What the trehalase-like domain asks of a minibinder

Start with a tyrosine. It sits in a strand of the target, offering a flat aromatic ring that a partner can cover and a hydroxyl that can hydrogen-bond. What should a binder place against it, and against the surface around it? The target is a trehalase-like N-terminal domain-containing protein from Bacteroidales, and the binder is a minibinder of 64 residues. All structures and rankings here are outputs of a structure prediction model; nothing was measured in a laboratory.

Target sequence: MDNLDYGVVGNCKTAALISKEGSIDWLCFPVFDSPSVFSKLLDNDKGGSFSFIVSDGYRITQNYFKETNILGTRFASDEGVFEVLDFMPRYKTREDEYYIPSEIYRYVRLIEGKPRFRINYTPVMCII
Starting binder sequence: QDFIDRFEEYLENYDVLEEEDFFDNKDIDVVLSDDDDDENGVVPVFLILTSNGRLRLRRLRRRR

The tyrosine is target Y107. In the starting design, binder helix 1 reaches it through F7 and Y10, and binder strand 3 through P44 and F46. Strand 3 also pairs by backbone hydrogen bonds with target I104, R106 and V108, while strand 2 pairs with F117, I119 and Y121. Charge matters too: binder D29 and D35 form salt bridges with target R118 and K114. The starting design is the first running best, and each step below changes one or two binder residues of the current one.

Step 1: what if two nonpolar side chains shrink or change shape, F7M in helix 1 and V30G in strand 2? Result: the design ranks worse, and the running best stays. F7 covers target F87, Y105 and Y107, but M7 keeps only Y107. G30 retains the backbone hydrogen bond to F117 and loses the side-chain packing on F117 and I119. Lost nonpolar contact probably explains the drop, though the pair cannot be split.

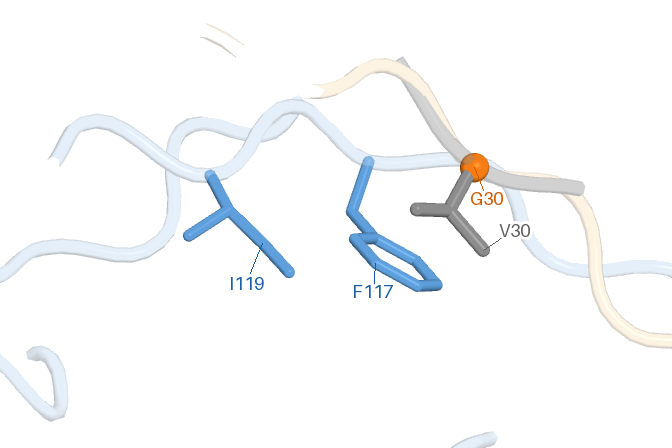
Close-up of V30G, with the old side chain gray, the new one orange, and target residues F117 and I119 blue. Here and below, any dashes link polar atoms that lie close in one sampled model; the discussion ignores those that don't recur across predictions.

Step 2: can helix 1 do without an aromatic ring near its start, with F3I, while F22S changes strand 1? Result: this one ranks worse and is not kept. F3 packs on target I70 and F87; I3 holds I70, picks up F65 and loses F87. Residue 22 only grazes Y121 before and after. The missing contact with F87 may matter, but two replacements came together.

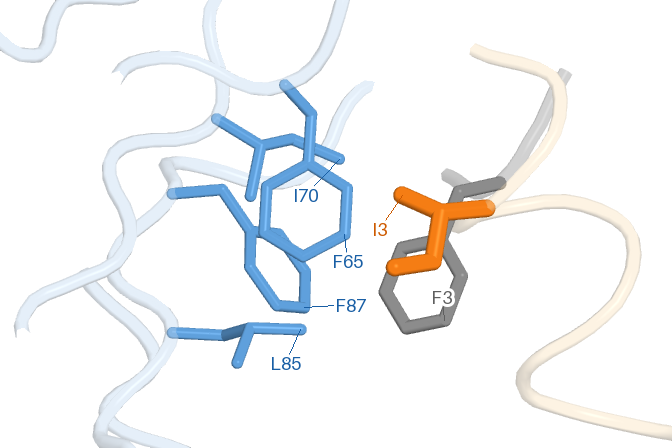
Close-up of F3I beside target residues F65, I70, L85 and F87.

Step 3: what do a large ring in strand 2, I28W, and a much smaller side chain in strand 3, L47A, do together? Result: worse than the running best, so both are dropped. L47 packs on target F50, F52, R106 and I119 and shares a backbone hydrogen bond with R106. A47 has only slight contact with I104 and Y105. W28 keeps its backbone bond to I119 and adds packing there. The likely cost is the emptied space at position 47, although W28 is not cleared of blame.

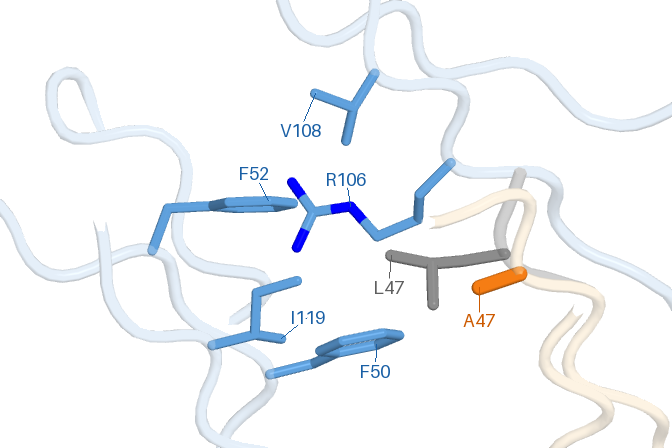
Close-up of L47A beside target residues F50, F52, R106, V108 and I119.

Step 4: does a longer acid help in helix 1, with D5E? Result: it ranks about the same, and the running best keeps D5. The aspartate has no steady target contact, and E5 gains just a light touch on K92. Neighboring I4 also picks up Y91. The charge is unchanged and the new contact is small, which fits a flat outcome.

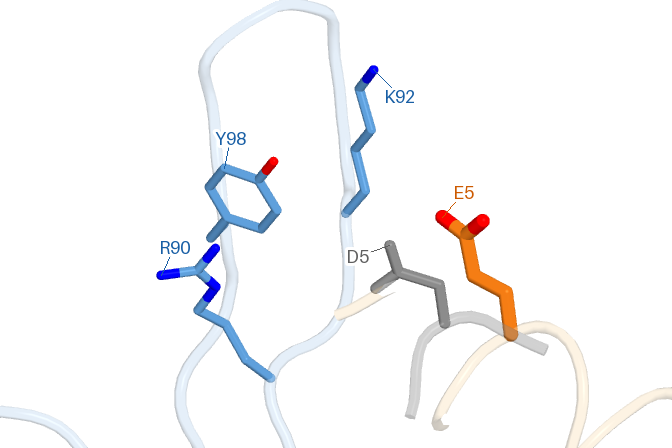
Close-up of D5E beside target residues R90, K92 and Y98.

Step 5: what if helix 1 gives up bulk with I4A while strand 4 gains it with G53L? Result: the design ranks better, and both replacements are carried forward. I4 packs on target F87 and R90, whereas A4 only brushes R90. L53 keeps the backbone hydrogen bond to Y121 that G53 made and adds packing on V37 and P123. The new nonpolar contact is a plausible source of the gain, but the pair leaves the share of each unknown.

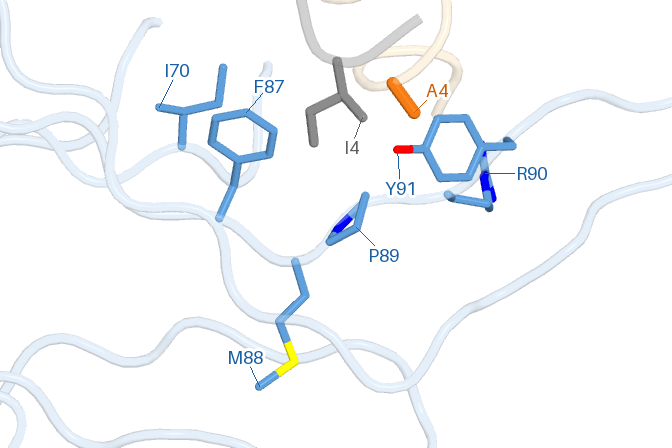
Close-up of I4A beside target residues I70, F87, M88, P89, R90 and Y91.

Step 6: position 3 returns, now alone. Can a flexible, nonpolar methionine stand in for the ring, with F3M? Result: it ranks worse, and F3 stays. M3 still packs on target I70 but loses F87, the same contact that isoleucine lost. Small shifts appear elsewhere, including F7 letting go of Y105. With no second replacement to confuse matters, this suggests that the aromatic ring itself is useful here.

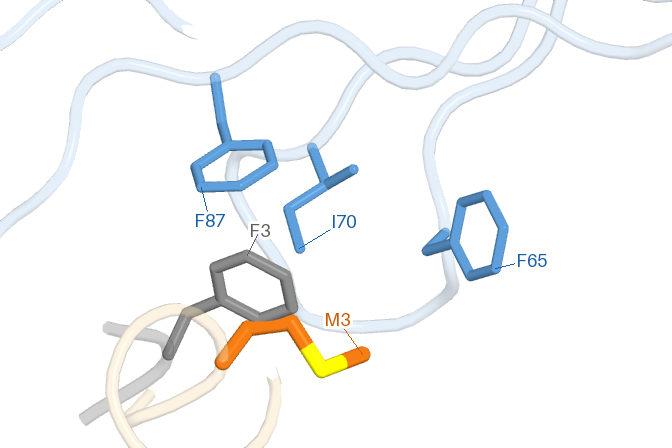
Close-up of F3M beside target residues F65, I70 and F87.

Step 7: what happens when a rigid proline in strand 3 becomes a long, charged side chain, P44R? Result: the new design ranks better and becomes the running best. P44 packs on Y107; R44 packs on Y107 and R109 and also hydrogen-bonds to Y107. The bond from Y10 to Y107 disappears, while V43 gains a backbone bond to L110. Arginine probably suits this spot because it can cover the tyrosine and meet its polar group as well. The replacement was made alone, so the gain belongs to it.

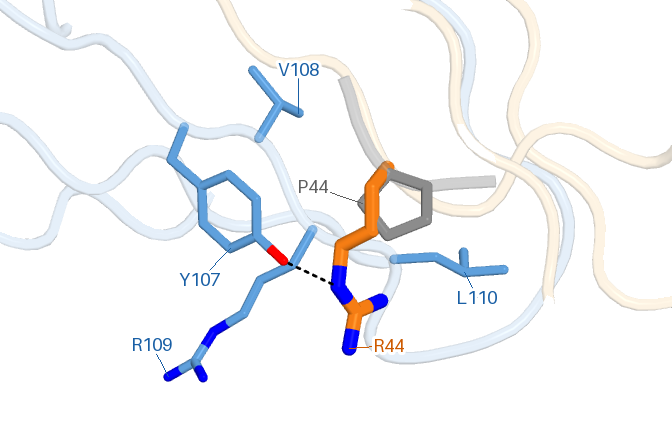
Close-up of P44R beside target residues Y107, V108, R109 and L110.

Step 8: if alanine is too small at position 47, is a ring better? Try L47F, together with S33G in the loop after strand 2. Result: the pair ranks worse and is discarded. F47 keeps target F50, R106 and I119, gains V108 and loses F52. G33 has only faint contact with K114, where S33 packs. Perhaps the bulkier ring fits this pocket less well than leucine, but the loop change could share the cost.

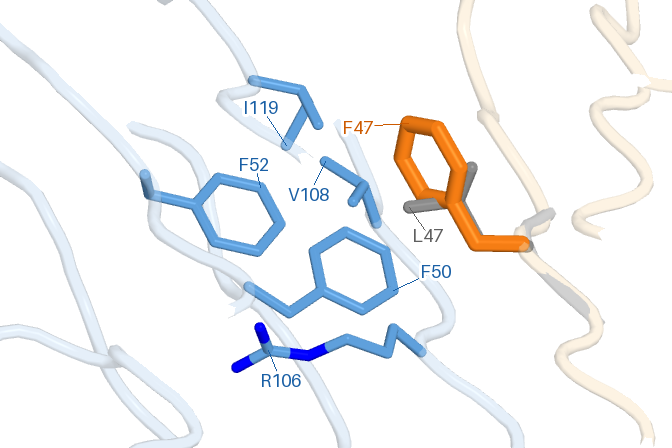
Close-up of L47F beside target residues F50, F52, R106, V108 and I119.

Step 9: what of a ring one position along, I48F, with F22L in strand 1? Result: far worse, so neither is kept. Yet F48 packs on target Y105 just as I48 does, and L22 grazes Y121 just as F22 does. Elsewhere, the D35 salt bridge with K114 and F7's packing on Y107 vanish, while D5 gains a salt bridge with R90. The contacts do not account for so large a fall.

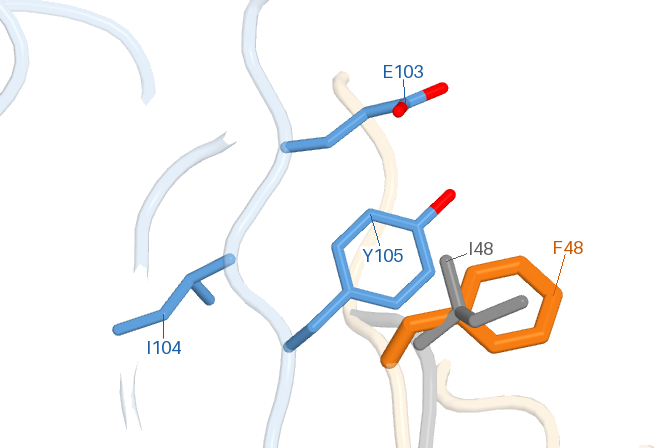
Close-up of I48F beside target residues E103, I104 and Y105.

Step 10: back to Y107. What if helix 1 meets it with an acid, Y10E, while strand 2 is trimmed slightly by I28V? Result: the design ranks better, and both replacements join the running best. In the current design Y10 has only light contact with Y107 and R109; E10 packs on Y107 and hydrogen-bonds to it. V28 keeps the backbone bond to I119. The polar contact at Y107 is the likelier help, though the two changes were not separated.

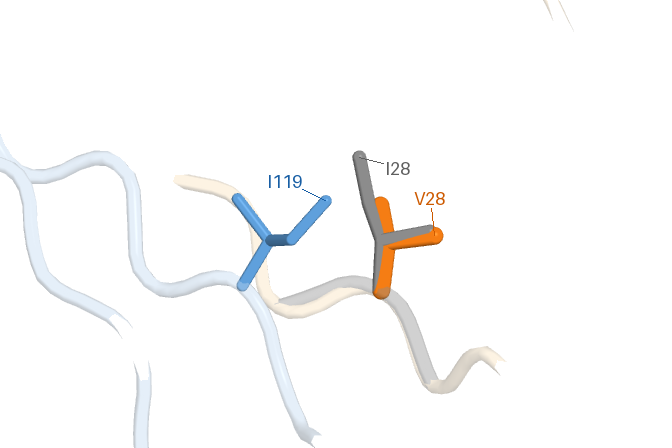
Close-up of I28V beside target residue I119.

Step 11: could a nonpolar side chain do the same job, with E10L, alongside L57I in strand 4? Result: this ranks worse, and E10 remains. L10 still packs on Y107, but its hydrogen bond now comes from the backbone. L11 loses its packing on Y107, and residue 57 gives up a slight touch on I119. Leucine's side chain cannot hydrogen-bond, which may be why it falls short.

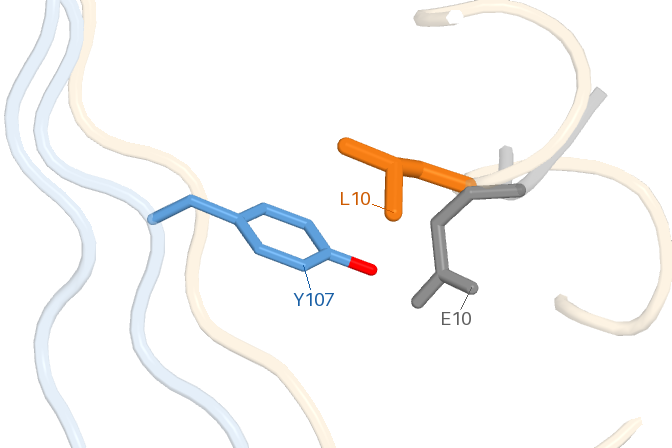
Close-up of E10L beside target residue Y107.

Step 12: what if both polar partners of Y107 go at once, through E10P and R44M? Result: far worse, and both are rejected. P10 has no steady target contact. M44 packs on Y107 but loses the hydrogen bond and the packing on R109. Losing both polar contacts is a reasonable explanation; proline is also a poor fit inside most helices, so the damage cannot be divided.

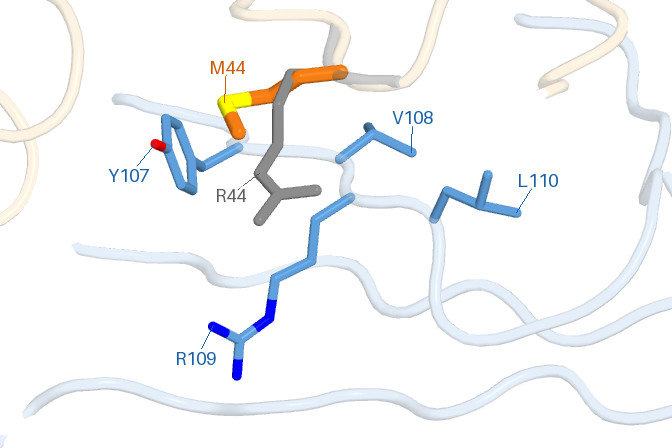
Close-up of R44M beside target residues Y107, V108, R109 and L110.

Step 13: do larger rings help at the edges, with S33W in the loop and L53Y in strand 4? Result: far worse again, so S33 and L53 stay. W33 packs on K114 and gains P115; Y53 keeps V37 and the backbone bond to Y121 and gains M125. Some contacts elsewhere are lost, including L11 on Y107. With the replaced positions touching more of the target, the contacts leave this fall unexplained.

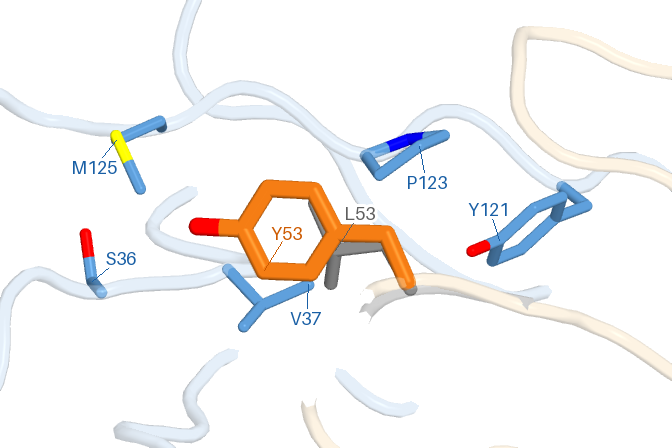
Close-up of L53Y beside target residues S36, V37, Y121, P123 and M125.

Step 14: does it matter if D2S removes a charge near the start of the chain and T50H adds a ring in strand 3? Result: hardly, for the design ranks about the same, and the running best is unchanged. D2 only skims K92, and S2 has no steady contact. H50 packs on E103, as T50 does. Little changes at the interface, in keeping with the outcome.

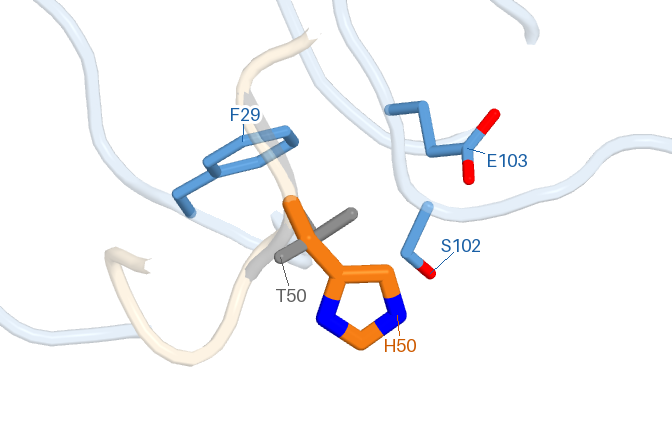
Close-up of T50H beside target residues F29, S102 and E103.

Step 15: what about two loop aspartates, with D24S and D34E? Result: no real change in rank, and neither is adopted. S24 grazes Y121 as D24 does. E34 packs on L110, which D34 scarcely meets, and V43 gains L110 too. That extra contact brings no visible benefit.

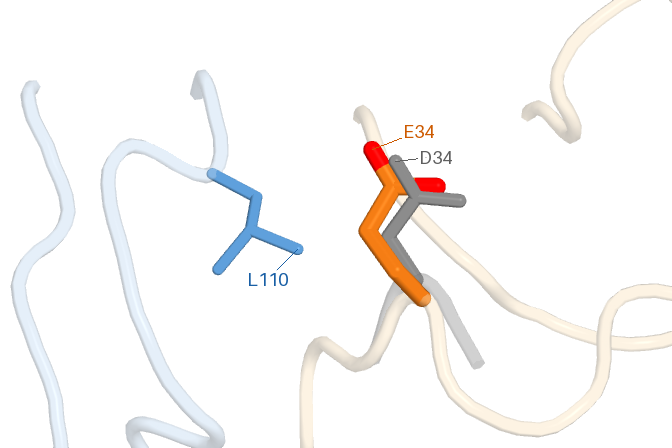
Close-up of D34E beside target residue L110.

Step 16: can the loop take a tyrosine, S33Y, while strand 3 takes a more flexible side chain, L49M? Result: it ranks about the same, so the running best stands. Y33 packs on K114, as S33 does. M49 keeps target F29, F38, I104 and Y121, along with the backbone bond to I104, and adds L27 and F50. The D35 salt bridge with K114 is lost, and gains and losses may roughly cancel.

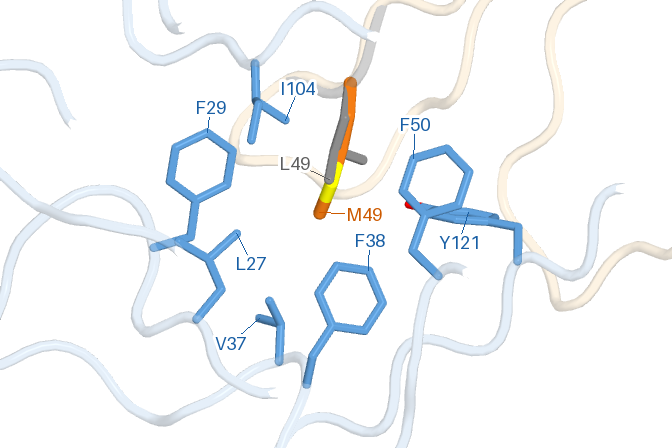
Close-up of L49M beside target residues L27, F29, V37, F38, F50, I104 and Y121.

The overall best is therefore the design from step 10, carrying I4A, G53L, P44R, Y10E and I28V. It ranks far better than the start, and its interface is predicted with confidence.

Final binder sequence: QDFADRFEEELENYDVLEEEDFFDNKDVDVVLSDDDDDENGVVRVFLILTSNLRLRLRRLRRRR

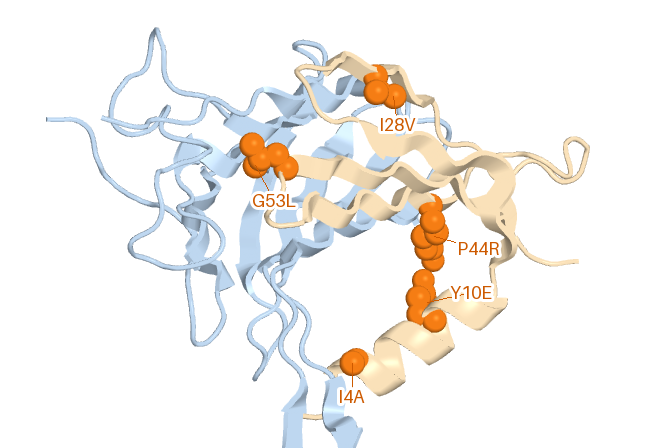
The whole final complex, with the target pale blue, the binder pale orange, and the side chains that differ from the start shown as orange spheres.

What does this target want from a binder? At Y107, the predictions favor side chains that combine packing with a hydrogen bond: R44, supported by a replacement made alone, and E10, supported only within pairs. At position 3 they favor phenylalanine, which reaches both I70 and F87; isoleucine and methionine each lose F87 and rank worse. At position 47, leucine beside F50, F52, R106 and I119 outranks both the smaller alanine and the larger phenylalanine, though each came with a partner. L53 looks useful against V37, again from paired evidence.

What should be avoided? The predictions count against proline at position 10 and, more tentatively, against phenylalanine at 48 or tyrosine at 53, since each of these came in a pair that ranked far worse. Positions 2, 5, 24, 34 and 50 tolerate the modest changes tried. The strand pairing and the D29 salt bridge with R118 run through the final interface and are sensible to keep, but no step tests them directly. More contact is not always a better rank.